# Designing a minibinder against a Rhizobium immunity protein 35 domain

The target is an immunity protein 35 domain-containing protein from Rhizobium, and the sequence used may be a single domain of it. Its binding site spans helices, strands and loops, and mixes aromatic and aliphatic side chains with polar groups and accessible backbone.

Target sequence: MNTTKKLITLREAREIAISEAKGIIGEFLPKSGIGSILEDEYVENEDCWIFFRNRQTNIPVPNRTIVAHWAFAVSRSGEYLTVPDNYGDAKAIAVQLRRLSAYYKSHDFP

Starting minibinder, 67 residues: QKYSIKTKELKVPKGSTIKELSELMFDISLEHGFNLIGPPEYSEDSVTFKLVNKKKKKIDIYILKFQ

Folding the sequences together gives this model.
């Protein structure tokens, strides 16, 4: 391993993604406590996870086009990245995961 | 503490969707190690994206102008 960064758990990764998602879409969420800001579903590979916005979030239409486009990637070392939302598109997700792996392997070091 | 700020302009096809522009900006963010933040901002003939690199303390503002 080329870094000294510790590996994080899924739980820790989800908490990072929740925190970052709140900064991006939190102002558009209702206060009613409709559950988590993220879907329980996620995708992963050896280098990262991608979490997705809760599909039941009721984001207003103009802002839905703008802010509903993002998903939330976290590397195994805890580095966050905002990524395009490919929820439900397995081929696009596979390509995205491969690109993220290449990025994290080259940029997760000092 | 201090962030350096650069503004960059790119020409993009008339009729480009926000999805297509977001994918372009994602390609750029991965190439340069920047992170997309906040919603894009619209003006008359452009869409503006903000990218940040917290480690390098840099903000790049991309103005995507429709041809």
């Amino acid at each position: 391993m080329n870094t000294t960064k510790k590996l994080i758990t899924l739980r820790e990764a989800r908490e990072i993604a929740i925190s970052e998602a709140k900064g991006i879409i939190g102002e558009f969420l209702p206060k009613s406590g409709i559950g988590s800001i993220l879907e329980d579903e996620y995708v992963e590979n050896e280098d990262c996870w991608i979490f997705f916005r809760n599909r039941q979030t009721n984001i207003p239409v103009p802002n839905r086009t703008i802010v509903a486009h993002w998903a939330f990637a976290v590397s195994r070392s805890g580095e966050y990245l905002t990524v395009p939302d490919n929820y439900g598109d397995a081929k696009a997700i596979a390509v995205q995961l491969r690109r993220l792996s290449a990025y994290y392997k080259s940029h997760d070091f000092p | 503490q201090k962030y350096s700020i650069k503004t960059k302009e790119l020409k993009v096809p008339k009729g480009s969707t926000i999805k297509e522009l977001s994918e372009l900006m994602f390609d750029i963010s991965l190439e340069h190690g920047f992170n997309l933040i906040g919603p894009p901002e619209y003006s008359e003939d452009s869409v503006t994206f903000k990218l940040v690199n917290k480690k390098k303390k840099k903000i790049d503002i991309y103005i995507l102008k429709f041809q």

All structures and effects on binding described here come from computation, not experiment.

In the starting design, the binder's first helix sets Phe26 against target Val83, Pro84, Gln96 and Leu100. Further along it, Asp27 forms a salt bridge with target Arg99, and Leu30 rests on target Arg99 and Tyr103. In the following loop, binder Asn35 and Leu36 hydrogen-bond to target Thr82. Binder Ser22, Leu36 and Phe49 gather around target Trp70, while binder Pro39, Pro40 and Tyr42 meet target Ile66.

Round 1. G33Y is expected to bind about as well as the starting design. Binder Gly33, in the loop after the helix, only grazes target Tyr103, whereas tyrosine packs against it. The added aromatic contact may be offset by the loss of glycine's backbone freedom. The mutation is not kept.

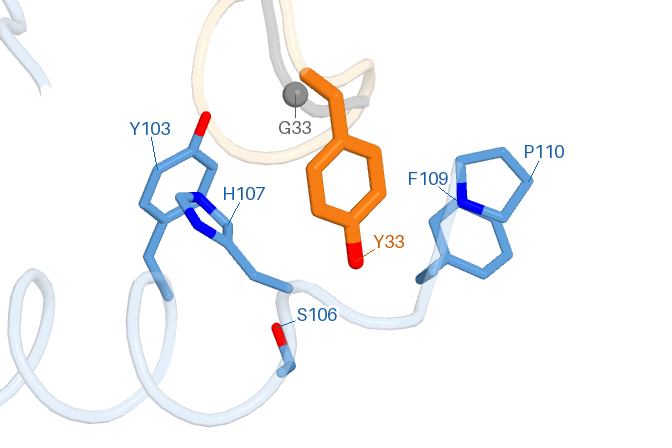
G33Y near target Tyr103, Ser106 and His107, with the old side chain gray, the new one orange and target residues blue. Throughout, dashed lines are the polar contacts of just the one model drawn; a bond that most other predictions lack is treated as absent in the text.

Round 2. K19T+L30Y+N35L is expected to be a much weaker binder and is dropped. Beforehand, binder Lys19 hydrogen-bonds to target Asn86 and the Asp85 backbone, binder Leu30 lies on target Arg99 and Tyr103, and binder Asn35 bonds to the target's Thr82 backbone. The mutant cannot be placed reliably, so its contacts are unknown. Lost hydrogen bonds are a plausible cause, but no single mutation can be blamed.

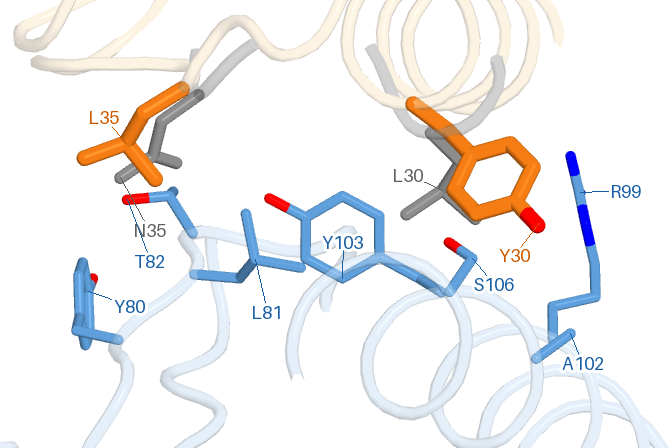
L30Y and N35L with target Leu81, Thr82, Arg99 and Tyr103.

Round 3. With D27Q+L30W+N35L, the design is again expected to be a far weaker binder, and the starting design stays. No dependable bound arrangement emerges. Glutamine lacks the charge that binder Asp27 pairs with target Arg99, leucine cannot make the side-chain hydrogen bond of binder Asn35, and tryptophan is much bulkier than binder Leu30. Any of these could contribute.

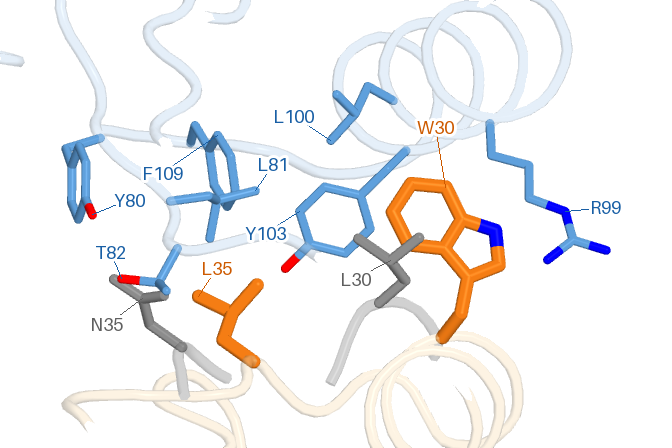
L30W and N35L beside target Leu81, Thr82, Arg99 and Tyr103.

Round 4. L30F leaves predicted binding about the same and is not carried forward. Phenylalanine keeps leucine's contacts with target Arg99 and Tyr103 and also reaches Leu100. Elsewhere, binder Phe26 gains target Trp70 and Thr82, but binder Lys19 loses its bond to target Asn86 and binder Glu23 leaves target Pro84. Gains and losses appear to cancel.

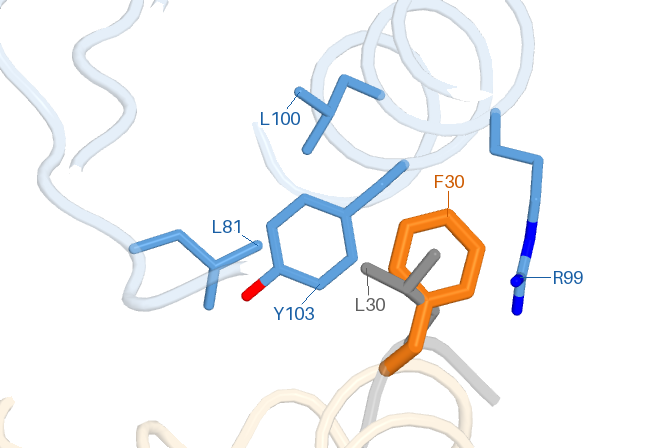
L30F among target Leu81, Arg99, Leu100 and Tyr103.

Round 5. S29M is expected to be a stronger binder and becomes the best design so far. Binder Ser29, on the first helix, has no stable contact with the target, while the longer methionine reaches target Thr82. Binder Ser22, Pro39 and Phe49 also gain packing on target Pro84, Val67 and Ile66, respectively, although the backbone of binder Leu36 loses its bond to target Thr82. The flexible, nonpolar side chain probably helps the surfaces settle together.

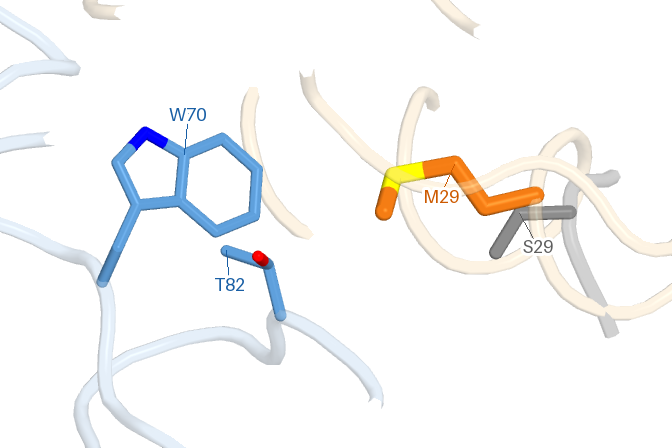
S29M next to target Trp70 and Thr82.

Round 6. Adding S22N to the Met29 design makes no appreciable difference to expected binding. Like serine, asparagine at this helix position touches target Trp70 and Pro84, and it adds a hydrogen bond to the target's His69 backbone. That bond may only repay the cost of taking the amide out of water. Serine stays.

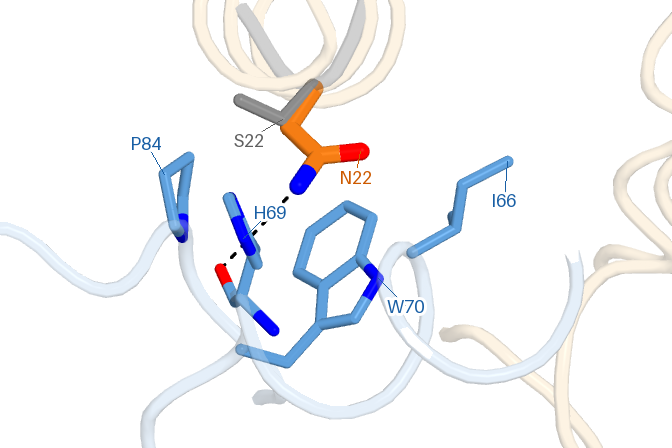
S22N with target Ile66, His69, Trp70 and Pro84.

Round 7. A weaker binder is expected from F26M, which is not kept. Methionine retains the ring's contacts with target Val83, Pro84, Gln96 and Leu100 but misses Arg99, and binder Asn35 loses a hydrogen bond to target Thr82. A flexible chain seems to fill this largely nonpolar patch less well than a flat, rigid ring.

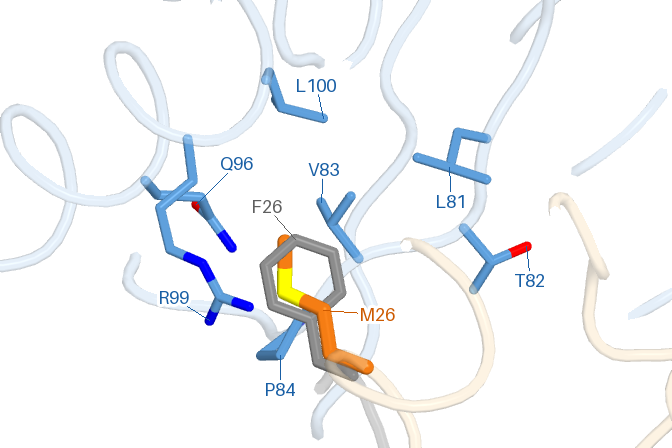
F26M among target Val83, Pro84, Gln96, Arg99 and Leu100.

Round 8. F26G+L30K+N35R is expected to be a much weaker binder and is discarded. Its position on the target is too uncertain to assign contacts. Glycine removes the binder's Phe26 ring, lysine brings positive charge to where binder Leu30 meets target Arg99, and arginine replaces the compact amide bonded to target Tyr80 and Thr82. Each looks unfavorable, but their effects cannot be separated.

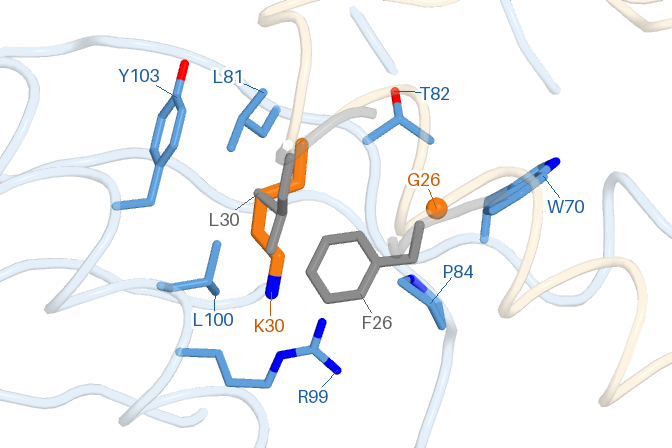
F26G and L30K near target Pro84, Arg99, Leu100 and Tyr103.

Round 9. S22A is expected to be neither a stronger nor a weaker binder, so it is not adopted. Alanine keeps serine's contact with target Trp70 and gives up target Pro84. This suggests that the serine hydroxyl contributes little.

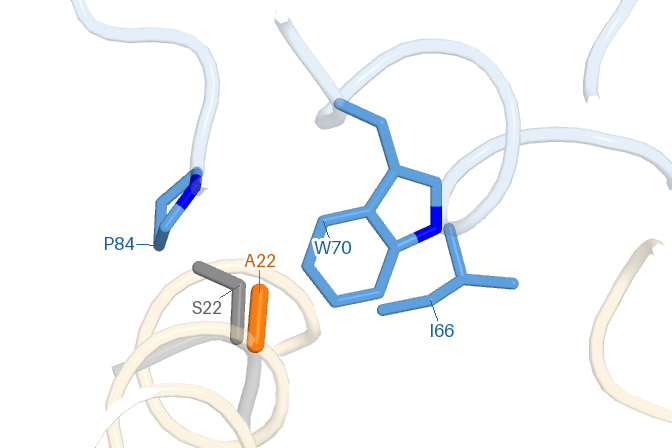
S22A beside target Ile66, Trp70 and Pro84.

Round 10. With F49Y, predicted binding is about level with the best design so far, which is retained. Binder Phe49, on the second strand, touches target Ile66 and Trp70, while tyrosine keeps only Trp70. Binder Lys19 gains a hydrogen bond to the target's Asp85 backbone, perhaps balancing the lost packing.

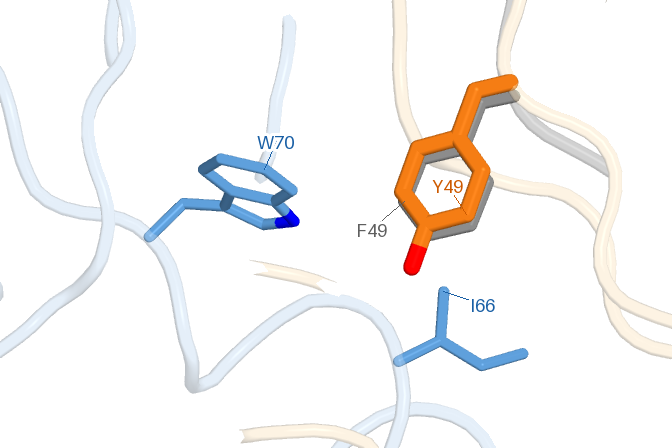
F49Y with target Ile66 and Trp70.

Round 11. S22N+G33Y+Y42E is expected to be a stronger binder, and all three mutations join S29M in the best design so far. Binder Asn22 stays on target Trp70, trades target Pro84 for Ile66 and bonds to the target's His69 backbone. Binder Tyr33 lies against target Tyr103 and His107 and hydrogen-bonds to Ser106. Where binder Tyr42 only brushes target Asn63 and Thr65, glutamate at this loop position packs against target Ile66 and bonds to its backbone. S22N and G33Y are each neutral in earlier rounds, but Y42E is untested alone, so the gain could come from it or from the combination.

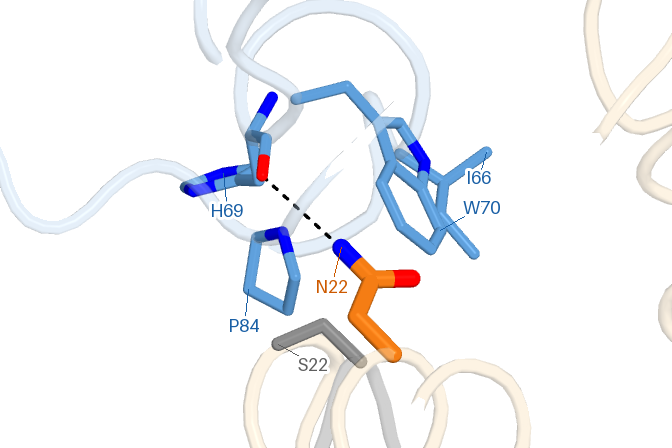
S22N near target Ile66, His69, Trp70 and Pro84.

Round 12. I18M+E42D+K55D gives what is expected to be a weaker binder and is set aside. On the helix, binder Ile18 touches target Thr65, Ile66 and His69, but methionine keeps only Ile66. Binder Asp42, a carbon shorter than glutamate, loses its hold on target Ile66 and merely skims Asn63 and Arg64. Binder Asp55 gives up lysine's faint contact with target His107. Together these losses seem to outweigh a bond gained between binder Lys19 and target Asn86.

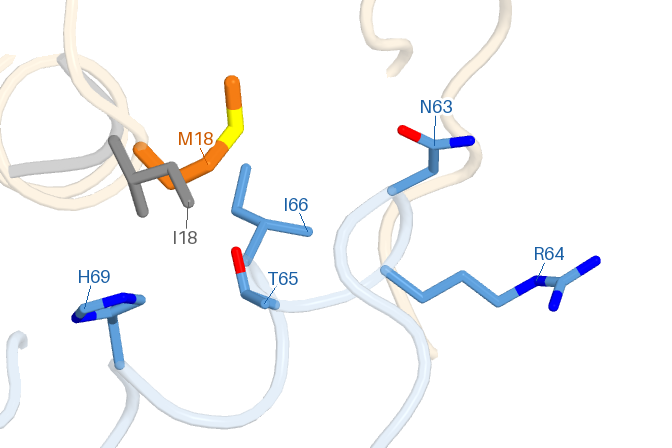
I18M beside target Thr65, Ile66 and His69.

Round 13. F49Y, now made on the round 11 design, is expected to be a stronger binder and is carried forward. Tyrosine again keeps target Trp70 and leaves Ile66, but this time binder Pro40 also gains contact with target Trp70. Possibly target Ile66 is easier to give up once binder Asn22 and Glu42 have engaged it. The contrast with round 10 shows that a mutation's predicted effect can depend on the rest of the design.

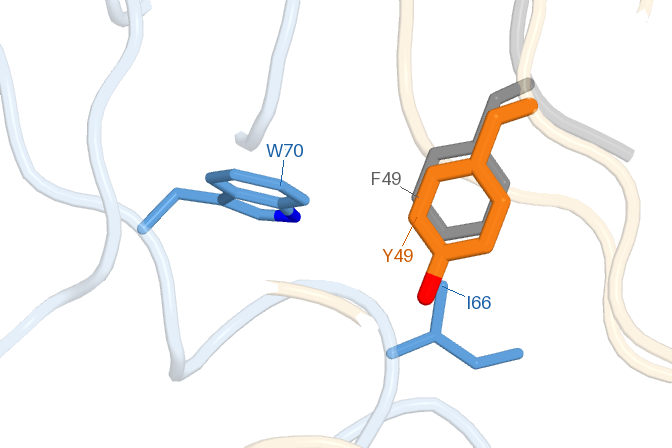
F49Y alongside target Ile66 and Trp70.

Round 14. A much weaker binder is expected with F26I, so phenylalanine stays. Isoleucine holds target Val83 and Pro84 and picks up Leu81, but loses Arg99 and Leu100. A new contact between binder Pro39 and target Ile24 does not compensate. The shorter, branched side chain apparently cannot span from the target's strand to its helix.

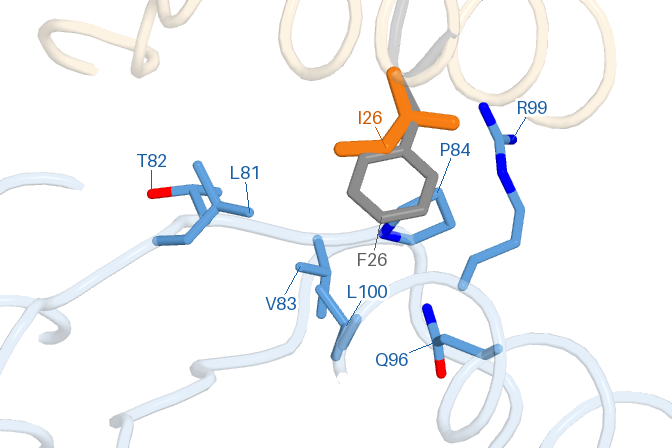
F26I among target Leu81, Val83, Pro84, Arg99 and Leu100.

Round 15. P39V is expected to be a weaker binder and is not kept. Binder Pro39 now rests on target Phe28, whereas valine meets target Val67 instead. Binder Asn35 also loses a hydrogen bond to target Thr82, and binder Leu36 parts from target Ile24. Proline's rigidity may hold the loop in a shape that supports these contacts.

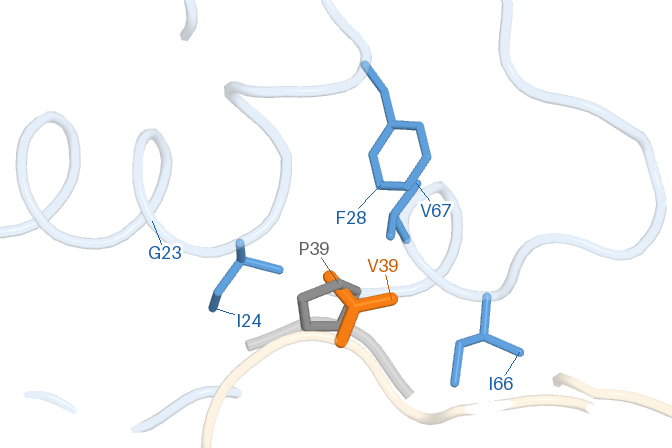
P39V with target Ile24, Phe28, Ile66 and Val67.

Round 16. With L36F, the design is expected to be a far weaker binder, and leucine is retained. Both side chains touch target Trp70 and Thr82, but only leucine contacts target Ile24. Binder Met29 gains target Leu81, while binder Phe26 loses target Arg99 and binder Asn35 loses a bond to target Thr82. The larger ring probably fits poorly and shifts the surrounding interface.

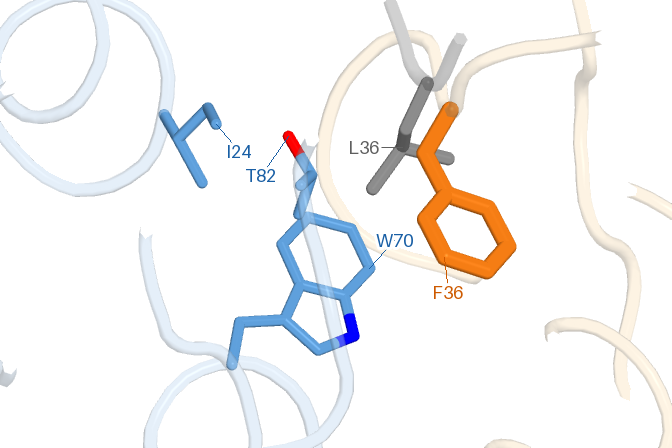
L36F near target Ile24, Trp70 and Thr82.

Round 17. Y33L is expected to be a much weaker binder and is dropped. Leucine touches target Tyr103 and His107 just as tyrosine does, and the only contact lost is between binder Leu36 and target Ile24. The contacts do not account for so large a change, though a flat ring may suit these aromatic partners better.

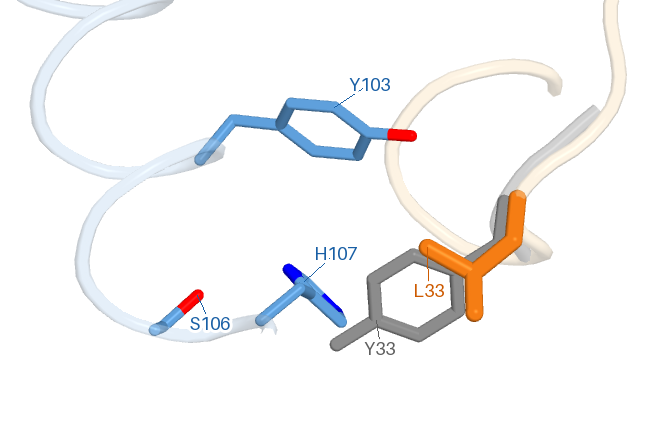
Y33L beside target Tyr103, Ser106 and His107.

Round 18. F26Q is expected to make a far weaker binder, leaving the best design so far unchanged. Glutamine keeps target Val83 and Pro84 but loses Arg99 and Leu100. Binder Leu30 gains target Leu81, and binder Leu36 loses target Ile24. A polar amide is probably a poor match for this nonpolar patch.

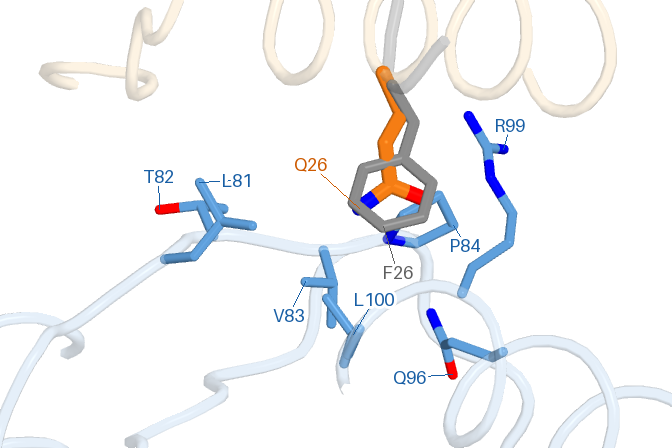
F26Q with target Val83, Pro84, Arg99 and Leu100.

The best design overall comes from round 13 and carries S22N+S29M+G33Y+Y42E+F49Y. It is expected to be a much stronger binder than the starting design, and its interface is predicted with confidence.

Final sequence: QKYSIKTKELKVPKGSTIKELNELMFDIMLEHYFNLIGPPEESEDSVTYKLVNKKKKKIDIYILKFQ

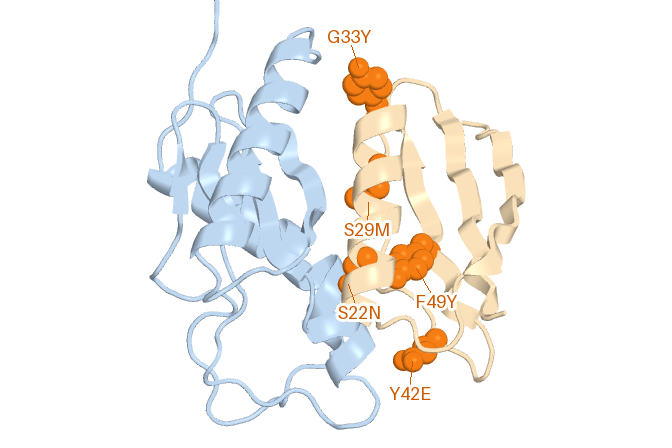
The whole final complex, with the target pale blue, the binder pale orange and side chains that differ from the start as orange spheres.

On the binder's helix, the predictions favor phenylalanine at position 26, bridging target Val83 and Pro84 to Arg99 and Leu100. Methionine is expected to weaken binding, and isoleucine and glutamine, which also lose target Leu100, to weaken it greatly. The favored design keeps binder Asp27 paired with target Arg99, although that pairing is never tested alone. Binder position 29 prefers methionine to serine, position 30 accepts leucine or phenylalanine, and position 22 tolerates serine, alanine or asparagine.

Beyond the helix, the predictions favor binder Tyr33 against target Tyr103 and His107, binder Leu36 among target Ile24, Trp70 and Thr82, and binder Pro39 on target Phe28. Binder Tyr49 at target Trp70 helps once the round 11 mutations are present. Binder Asn35, bonded to target Tyr80 and Thr82, and binder Glu42, at target Ile66, also belong to the favored design, though the evidence for both comes from combined mutations. The predictions argue against removing the binder's rings at positions 26 and 33, putting phenylalanine at 36 or valine at 39, and replacing several of its hydrogen-bonding or charged interface residues at once.